# Mutating a minibinder against a pyridoxamine 5'-phosphate oxidase domain protein

The binder covers a mixed surface on its target, a pyridoxamine 5'-phosphate oxidase N-terminal domain-containing protein from Actinomycetes. The site spans a helix with polar and hydrophobic side chains, the loops flanking it, an arginine-bearing stretch and parts of nearby strands. The 64-residue minibinder meets it with two helices and a loop.

Target sequence: MSGELGTKNLEKLQGTHLDDEAQEELLTTQTECSFVFSTADGWPTGVIMSFIWVDGRFWLTAVEGRRHVKAADRDERVTVIVSSAGALPGRRMVAVRGRVVVHRDRETLDWFLHEFTHRLQPEGPDQWRALLDSPHRVVFEVVPEAKPTSHDQRKIPGNGRGLDTEPARPHKVV

Starting binder sequence: MEIYPLRDVFEVLKLISQDDLKEIINKLDEMFLESDDSIKVVSKGDYDVILDDEENEYYVIKKS

Predicted complex (target, then binder):
């Protein structure tokens, strides 16, 4: 086995990106992401956040004073990473660089809280909204800035793990 | 001891009234604005409600 793969192997890996339909499926089906930001001293870090994907932007919510809100105010550059884990079969992911805009106005909050709760808790959106609509609530809008990087392991023989198929995983109820 | 993340909202609401939970969450958020500690706790009756900023999670813990 050589220490480097040939050009043909690199082309196969480049061909394993999510196509547009698969990327849209992932972003509309998964509800949790890694929200990646810089600490005050410049280290990459992140938190898990729930999100909705609307009109090509990520929409998330947080509470004023949290580290990721302070970070967003300090440096708008973020990365949102979304994987298939817990939501769709097969290992898939997309990573999107973006710039976060922190919204604090009532109009954006009202729109967001309606959309977010109805999409993520359709069985009881009003109960959840009442908890989310708190005095220090903010809304993150992440505007993608560059072409996403992505990977669809289903395009690799043996699903990348030497198996013919990967067992289906139902979406977890939260 | 039982531990529930707040995202499991319907299970949490079986344990704590919505009015109480909202009051506790608001208090946790206010305490966090006043302190650099990453974890805050408010207790009510048999329950502790915890805000963990590093995990970005609220937890409800039944103590008994």
């Amino acid at each position: 086995m050589s220490g480097e793969l040939g050009t043909k192997n690199l082309e196969k890996l480049q061909g394993t990106h999510l196509d547009d339909e698969a990327q849209e499926e992932l972003l509309t089906t998964q509800t949790e992401c890694s929200f990646v930001f810089s600490t005050a001293d410049g280290w990459p870090t992140g938190v898990i956040m729930s999100f909705i994907w609307v009109d090509g932007r990520f929409w998330l919510t947080a509470v004023e004073g949290r580290r990721h809100v302070k970070a967003a105010d300090r440096d708008e550059r973020v990365t949102v990473i979304v994987s298939s884990a817990g939501a769709l079969p097969g290992r898939r992911m997309v990573a999107v660089r973006g710039r976060v805009v922190v919204h604090r106005d009532r109009e954006t909050l009202d729109w967001f809280l309606h959309e977010f709760t109805h999409r993520l808790q359709p069985e009881g959106p009003d109960q959840w909204r009442a908890l989310l609509d708190s005095p220090h609530r903010v809304v993150f809008e992440v505007v993608p800035e560059a072409k996403p990087t992505s990977h669809d392991q289903r395009k690799i023989p043996g699903n990348g793990r030497g198996l013919d198929t990967e067992p289906a995983r139902p979406h977890k109820v939260v | 001891m039982e531990i529930y993340p707040l995202r499991d909202v319907f299970e949490v609401l079986k344990l704590i009234s919505q009015d109480d939970l909202k009051e506790i969450i608001n208090k946790l958020d206010e305490m966090f604005l006043e302190s650099d500690d990453s974890i805050k706790v408010v207790s009510k009756g048999d329950y502790d409600v915890i805000l963990d900023d590093e995990e970005n999670e609220y937890y409800v813990i039944k103590k008994s």

All structures and outcomes here are computed, and none has been confirmed by experiment. Each trial mutates the template, meaning the best binder so far, and is compared with it.

## 1. What does F32V do to the starting design?

Predicted binding is essentially unchanged, so the starting design remains the template. Phe32, in the binder's second helix, rests against target Gly65 and Arg66, and valine reaches the same residues. The aromatic ring appears dispensable here.

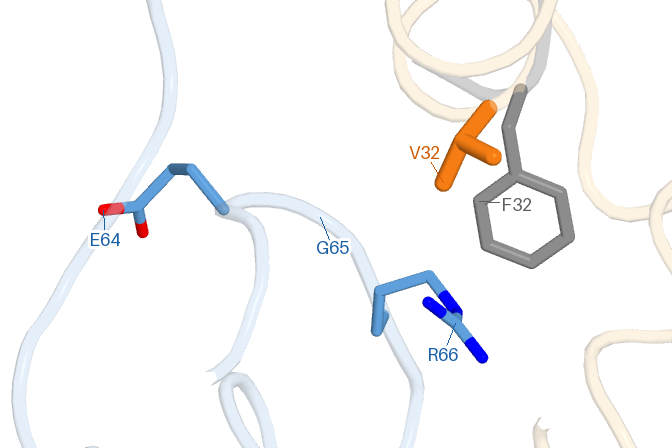
F32V beside target Glu64, Gly65 and Arg66, with the old side chain gray, the new one orange and target residues blue. In every panel, a dashed line is a polar contact in that particular model; only those that persist from model to model count as bonds in the text.

## 2. How does S17P + E55P fare?

The pair is predicted to boost binding greatly and becomes the template. Neither binder loop position had a steady contact, and afterward only Pro55 grazes target Val47. Elsewhere, binder Gln18 gains a hydrogen bond to target Gln127, while binder Ile25 and Leu33 meet target Leu131 and Glu64, respectively. Proline restricts the backbone, so stiffer loops may seat the binder better, though neither mutation can be credited alone.

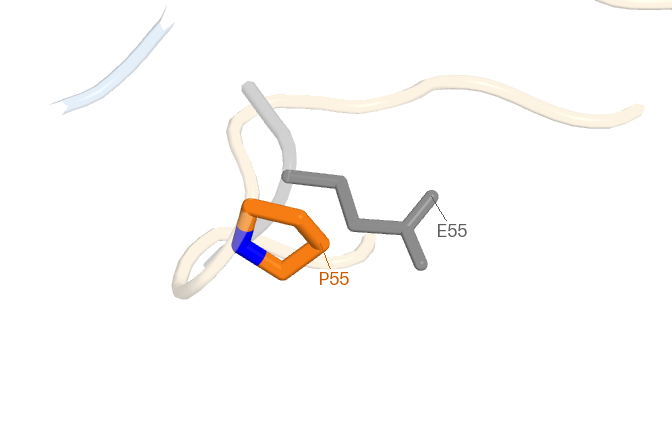
E55P, with no target residue near enough to draw.

## 3. What comes of L13V + D53E + E54D?

This variant scores far below the template. Shortening Leu13 in the binder's first helix removes its contact with target Gln127. In the binder's loop, Glu53 forms a salt bridge with target Arg67 where Asp53 paired with target Arg66, and binder Asp54 also turns to Arg67. The new charge pairs apparently fail to offset what is lost.

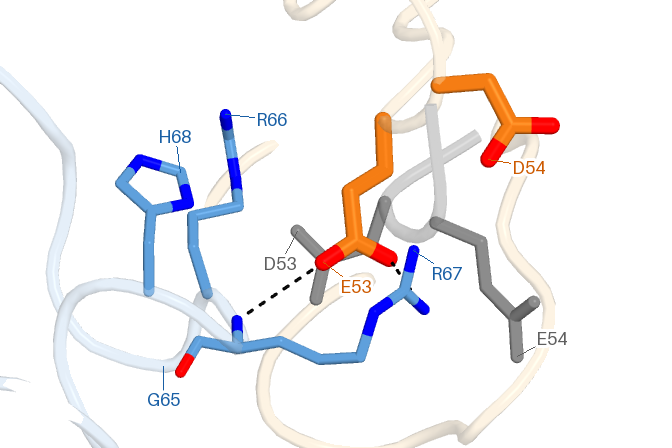
D53E and E54D with target Gly65, Arg66, Arg67 and His68.

## 4. What is the effect of F10H + L33K?

Predicted binding is much weaker. Phe10, in the binder's first helix, lies across target Gln121, Gly124 and Gln127, whereas histidine contacts only target Glu123, hydrogen bonding to its backbone. Binder Lys33 hydrogen bonds to target His136 but lacks leucine's contact with target Glu64. Both mutations trade nonpolar coverage for a polar bond, which may be a poor exchange here.

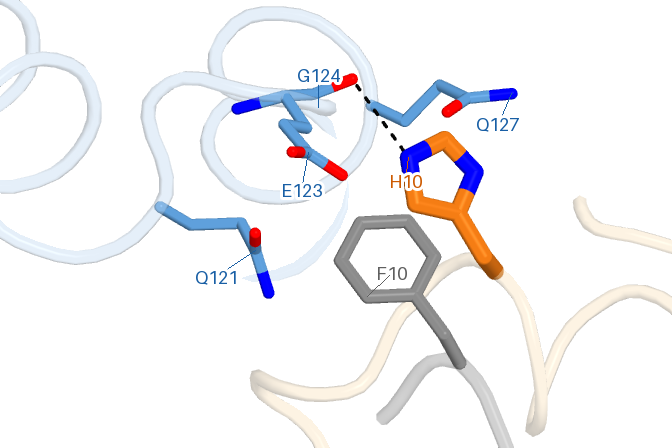
F10H with target Gln121, Glu123, Gly124 and Gln127.

## 5. What does E54D do alone?

It is predicted to diminish binding sharply. Binder Glu54 only brushes target Val47 and Arg67, and the shorter aspartate makes a salt bridge with that arginine. Meanwhile, binder Phe10 and Leu33 lose target Gln121 and Glu64, and binder Gln18 loses a hydrogen bond to target Gln127. The same losses occur in trial 3, suggesting that this bridge comes at a cost elsewhere.

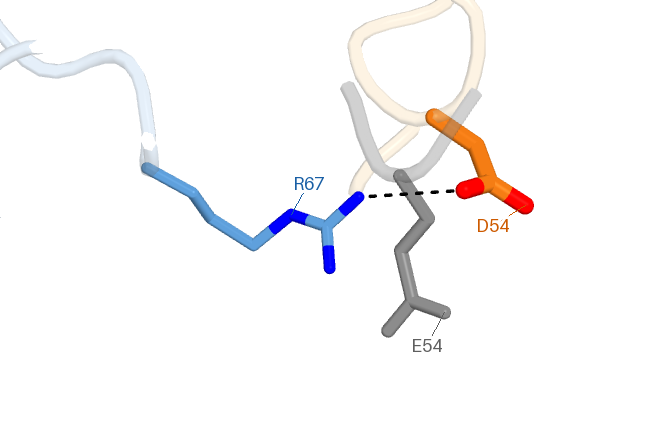
E54D beside target Arg67.

## 6. How does F10S + L51W + N56Y compare?

It is far inferior by the score. In the template, binder Leu51, on a strand, touches target Arg66, and binder loop residue Asn56 hydrogen bonds to that arginine and the backbone of target Ile48. The variant cannot be placed reliably, so its contacts are unknown. Crowding by the new rings and removal of the binder's Phe10 ring are both plausible causes.

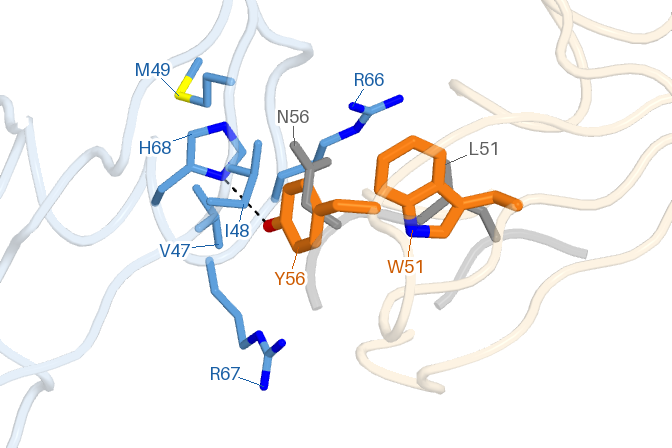
N56Y and L51W with target Val47, Ile48, Met49, Arg66, Arg67 and His68.

## 7. What happens with L51F + E54S?

The result is expected to be a much weaker binder. Binder Phe51 meets target Arg66 as leucine did, while Ser54 gives up glutamate's faint contacts. Binder Asn56 loses its hydrogen bond to target Arg66, and binder Gln18 no longer leans on target Gln127. Either added bulk or lost negative charge near the target's arginines could be responsible.

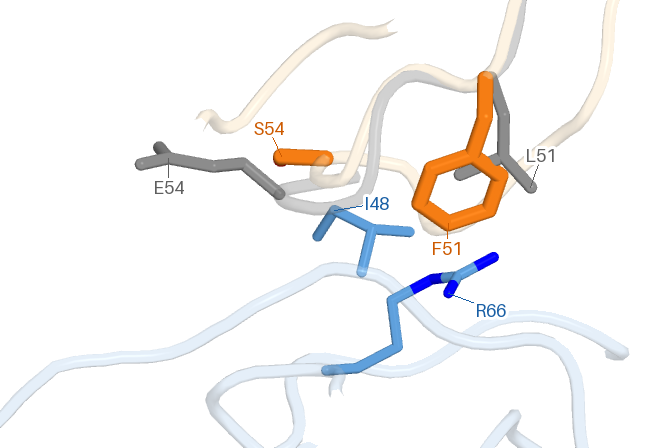
E54S and L51F near target Ile48 and Arg66, with the old binder laid onto the new pose.

## 8. Where does F10A + D29F land?

It scores far below the template. Asp29, in the binder's second helix, sits against target Val63 and hydrogen bonds to target Ser134, a bond that a phenylalanine side chain cannot make. Alanine also strips the ring from binder position 10. The modelled complex is too uncertain to show new contacts, and either mutation could account for the drop.

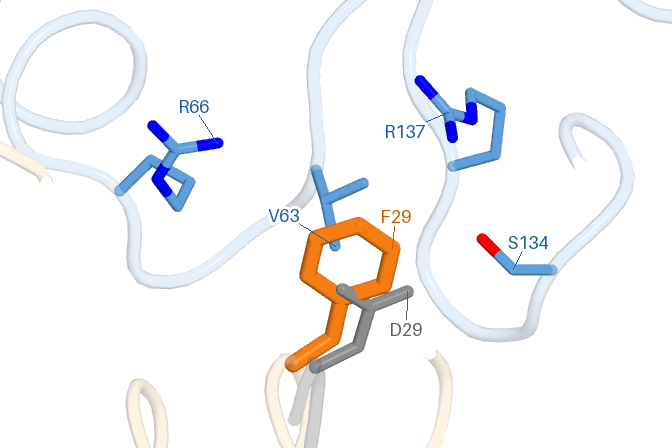
D29F with target Val63, Arg66, Ser134 and Arg137.

## 9. What does F10Y + D36A change?

Predicted binding is weaker. Binder Tyr10 keeps target Gln121 and Gly124 and adds a hydrogen bond to the latter's backbone, but it loses target Gln127. In a binder loop, Ala36 removes the salt bridge from Asp36 to target Lys70. The missing charge pair may matter, although the trial does not separate the mutations.

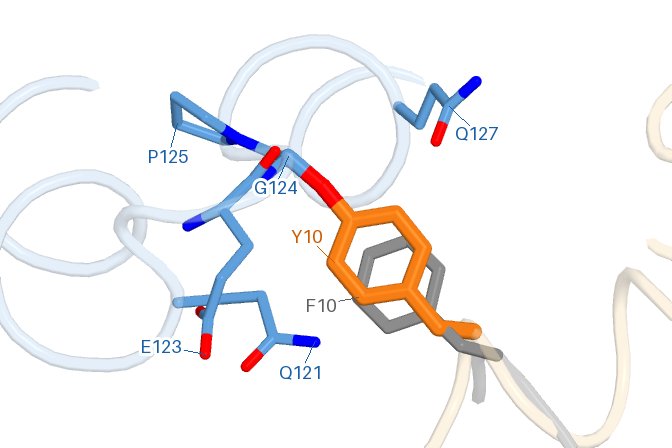
F10Y with target Gln121, Glu123, Gly124, Pro125 and Gln127.

## 10. How does K22V + L33Y perform?

These second-helix mutations are predicted to diminish binding greatly. Binder Val22 still touches target Ala130 but cannot make lysine's hydrogen bond to its backbone. Binder Tyr33 retains target Glu64 and His136, adding a hydrogen bond to the histidine. Binder Ile25 loses target Leu131 and binder Gln18 loses a bond to target Gln127, so the helix may sit less snugly.

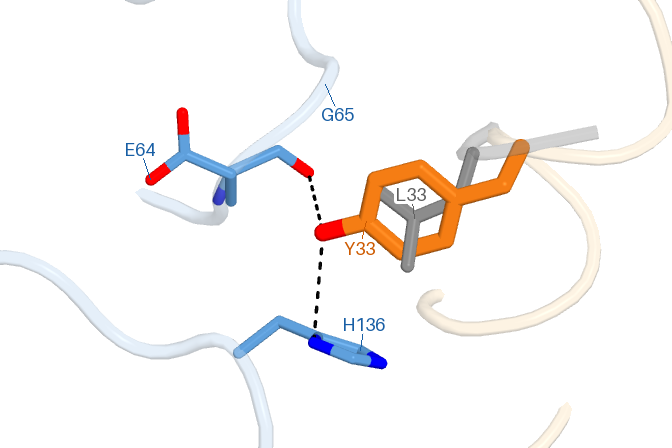
L33Y with target Glu64, Gly65 and His136.

## 11. What follows from D20E + F32V + E54D?

The combination scores above the template and replaces it. Binder position 20, in the second helix, stays out of contact. Binder Val32 touches target Gly65 as well as Arg66, and binder Asp54 merely skims target Ile48. The binder shifts, bringing its Leu6 onto target Leu131 and its Arg7 onto target Leu120, while losing contacts that include Arg7's salt bridge to target Glu32.

Alone, F32V is neutral in trial 1 and E54D is very costly in trial 5. Here Asp54 forms no bridge to target Arg67, so its effect seems to depend on the accompanying mutations and the pose.

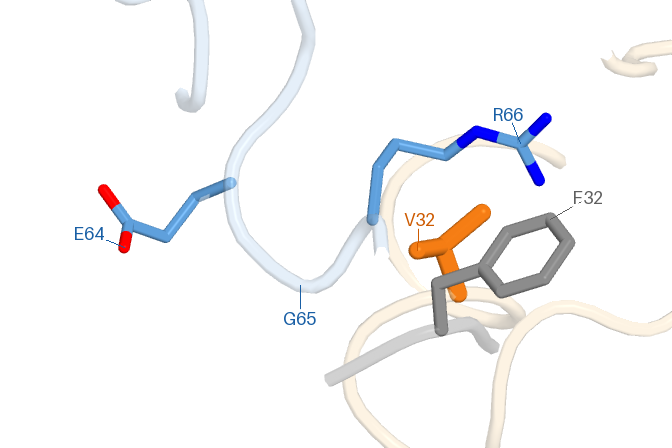
F32V with target Glu64, Gly65 and Arg66.

## 12. How does R7Q + N26F + D29Y fare?

By the score, it is far inferior to the new template. Binder loop residue Arg7 contacts target Leu120, Gln121 and Trp128, and glutamine holds none of them. On the second helix, binder Phe26 adds target Ser134 to asparagine's contact with target Pro135, but binder Tyr29 loses aspartate's hydrogen bond to that serine. The pose changes and binder Leu6 leaves target Leu131, consistent with a loosened N-terminal anchor.

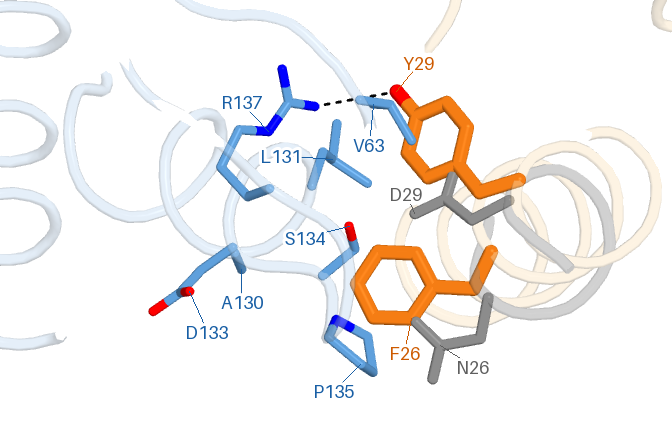
D29Y and N26F amid target residues including Val63, Ser134 and Pro135.

## 13. What is the outcome of L6R + D29W + E57V?

This design is expected to be a far weaker binder, and no dependable placement emerges for it. In the template, binder Leu6 nestles against target Trp128 and Leu131, a hydrophobic patch likely to suit arginine poorly. Valine cannot keep the salt bridge from binder loop residue Glu57 to target Arg137, and tryptophan may be too bulky where binder Asp29 meets target Ser134.

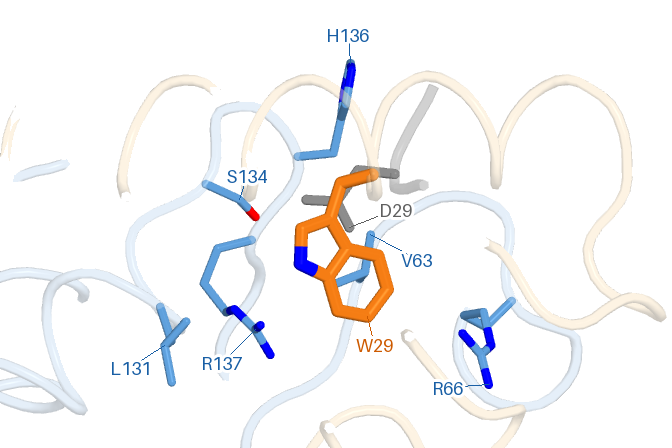
D29W with target Val63, Arg66, Leu131, Ser134, His136 and Arg137.

## 14. What does K22R do?

It is predicted to diminish binding. In this template, binder Lys22 only grazes target Ala130 and Leu131, whereas arginine hydrogen bonds to both backbones and touches target Ser134. The contacts do not explain the decline, a reminder that added hydrogen bonds need not improve a design.

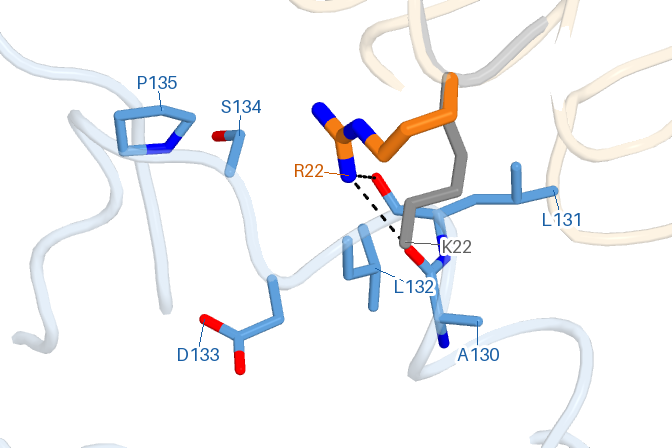
K22R beside the target stretch from Ala130 to Pro135.

## 15. How does V9Y compare?

Predicted binding is much weaker. Val9, in the binder's first helix, fits against target Gln127 and Trp128. Tyrosine keeps both, reaches target Leu131 and hydrogen bonds to the backbone of target Gln127. However, the binder moves, and although its Gln18 and Lys22 gain bonds, its Arg7 loses target Leu120 and Gln121. The larger ring probably displaces that neighboring anchor.

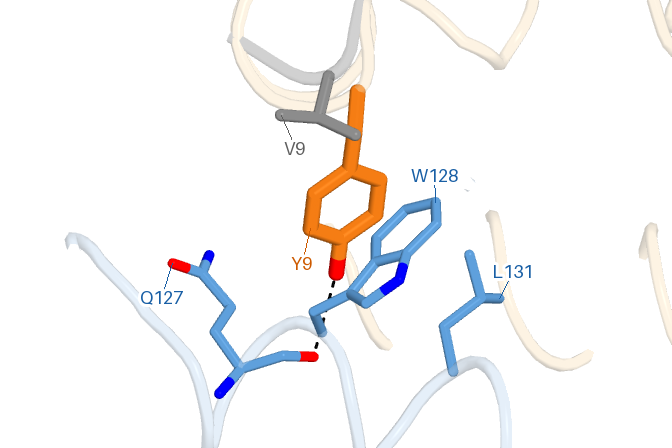
V9Y with target Gln127, Trp128 and Leu131, the old binder superimposed on the new pose.

## 16. What comes of F10N + M31Q + E57Y?

The variant scores below the template. Binder Asn10 replaces the ring's broad contact with a hydrogen bond to the backbone of target Glu123, while second-helix position 31 remains out of contact. Binder Tyr57 trades the salt bridge with target Arg137 for hydrogen bonds to target Glu32 and Ser50. Binder Pro55 loses contacts in that same area, suggesting competition for space.

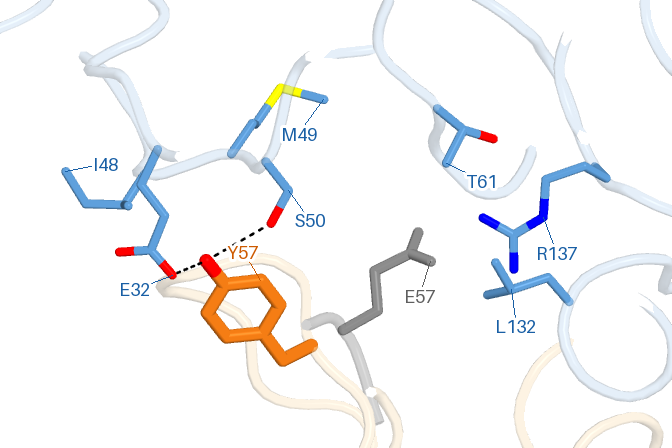
E57Y amid target residues including Glu32, Met49, Ser50 and Arg137.

## 17. What is the effect of S38G?

It is predicted to boost binding and is carried into the template. Binder loop residue Ser38 lightly brushes target Arg66, and glycine makes no steady contact. Nearby, binder Asp36 now settles against target Arg67. Glycine's backbone freedom may let the loop fit this positively charged region better.

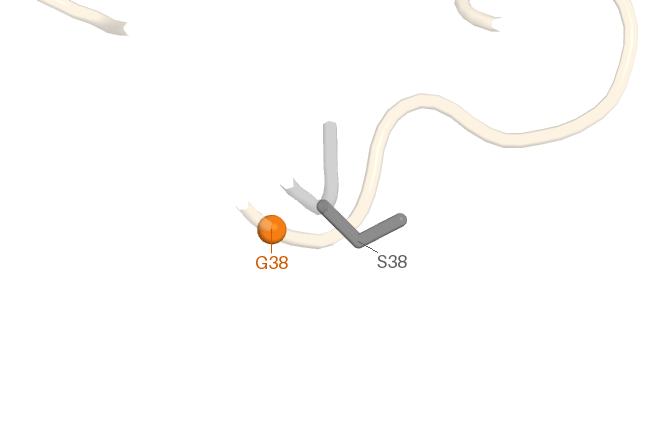
S38G, with no target residue close enough to show.

## 18. Where does E20D + P55E + E57N land?

It scores far below the template. Binder Pro55 lies against target Glu32, Ile48, Met49 and Ser50, with a backbone hydrogen bond to the serine. Glutamate keeps none of this, perhaps because it is more flexible and is repelled by target Glu32. Binder Asn57 loses the salt bridge to target Arg137 and only skims target Arg66. Binder position 20 has no steady contact either way, making the loop mutations the likelier causes.

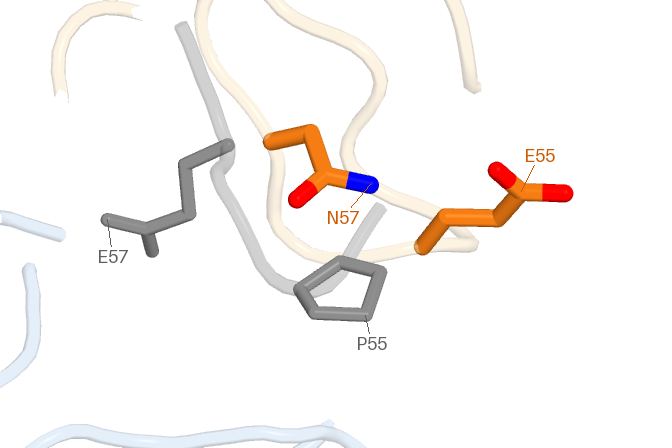
P55E and E57N, with the old binder laid onto the new pose and no target residue near enough to draw.

## 19. What happens with N26Y + E57F?

The pair is expected to give a weaker binder. Binder Tyr26 keeps target Pro135 and adds target Ser134. Binder Phe57 exchanges the salt bridge with target Arg137 for contact with target Glu32 and Met49, both of which binder Pro55 loses, along with its bond to target Ser50. As in trial 16, a ring at position 57 appears to displace the proline.

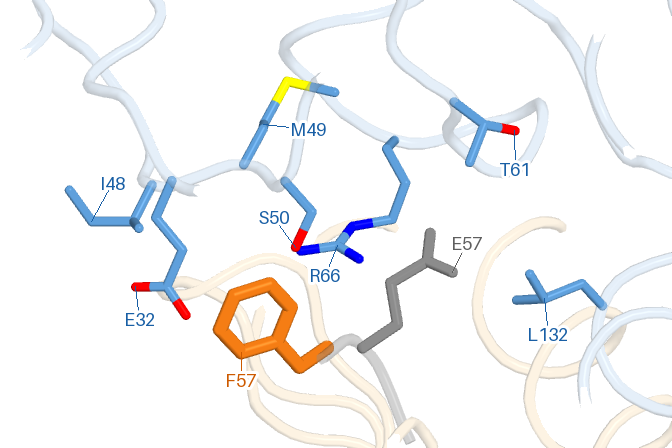
E57F amid target residues including Glu32, Ile48, Met49 and Ser50.

## What does this target want from a binder?

The best design comes from trial 17 and carries S17P + D20E + F32V + S38G + E54D + E55P. It scores far above the starting design, and its interface is modelled with confidence.

Final binder sequence: MEIYPLRDVFEVLKLIPQDELKEIINKLDEMVLESDDGIKVVSKGDYDVILDDDPNEYYVIKKS

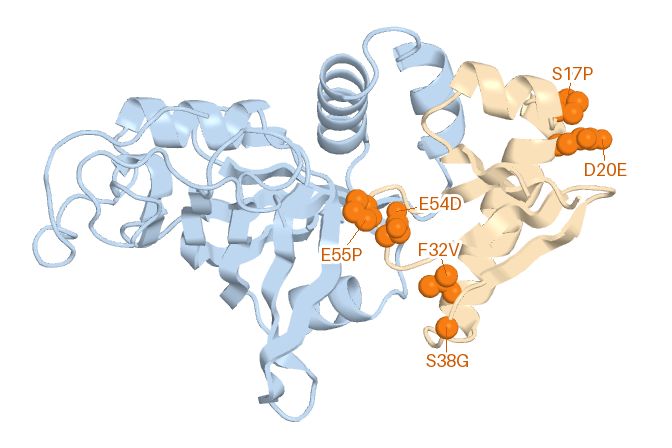
The whole final complex, with the target pale blue, the binder pale orange and side chains that differ from the start as orange spheres.

Along the target helix bearing Gln127, Trp128 and Leu131, the predictions favor nonpolar coverage, supplied by binder Leu6, Val9, Phe10, Leu13, Leu21 and Ile25. Position 9 does better with compact valine than with tyrosine, and every variant replacing Phe10 scores lower, though always with other mutations present. Binder Arg7 adds a long side chain against target Trp128 and a backbone hydrogen bond to target Gln121.

Across the rest of the site, the predictions favor a small polar Asp29 on the binder facing target Ser134, and aliphatic Val32 and Leu33 along the target loop from Glu64 to Arg66. Acidic binder residues Asp36, Asp53 and Glu57 pair with target Lys70, Arg66 and Arg137, respectively. Loop shape also appears to count: binder Pro55 fits against the target strands at Glu32 and Ile48 to Ser50, and binder Gly38 helps without a steady contact of its own.

The predictions disfavor designs with aromatic rings at binder positions 29 or 57, or with those salt bridges removed, although this evidence comes from combined mutations. They also argue against adding a local hydrogen bond or charge pair at the expense of contacts elsewhere on the interface.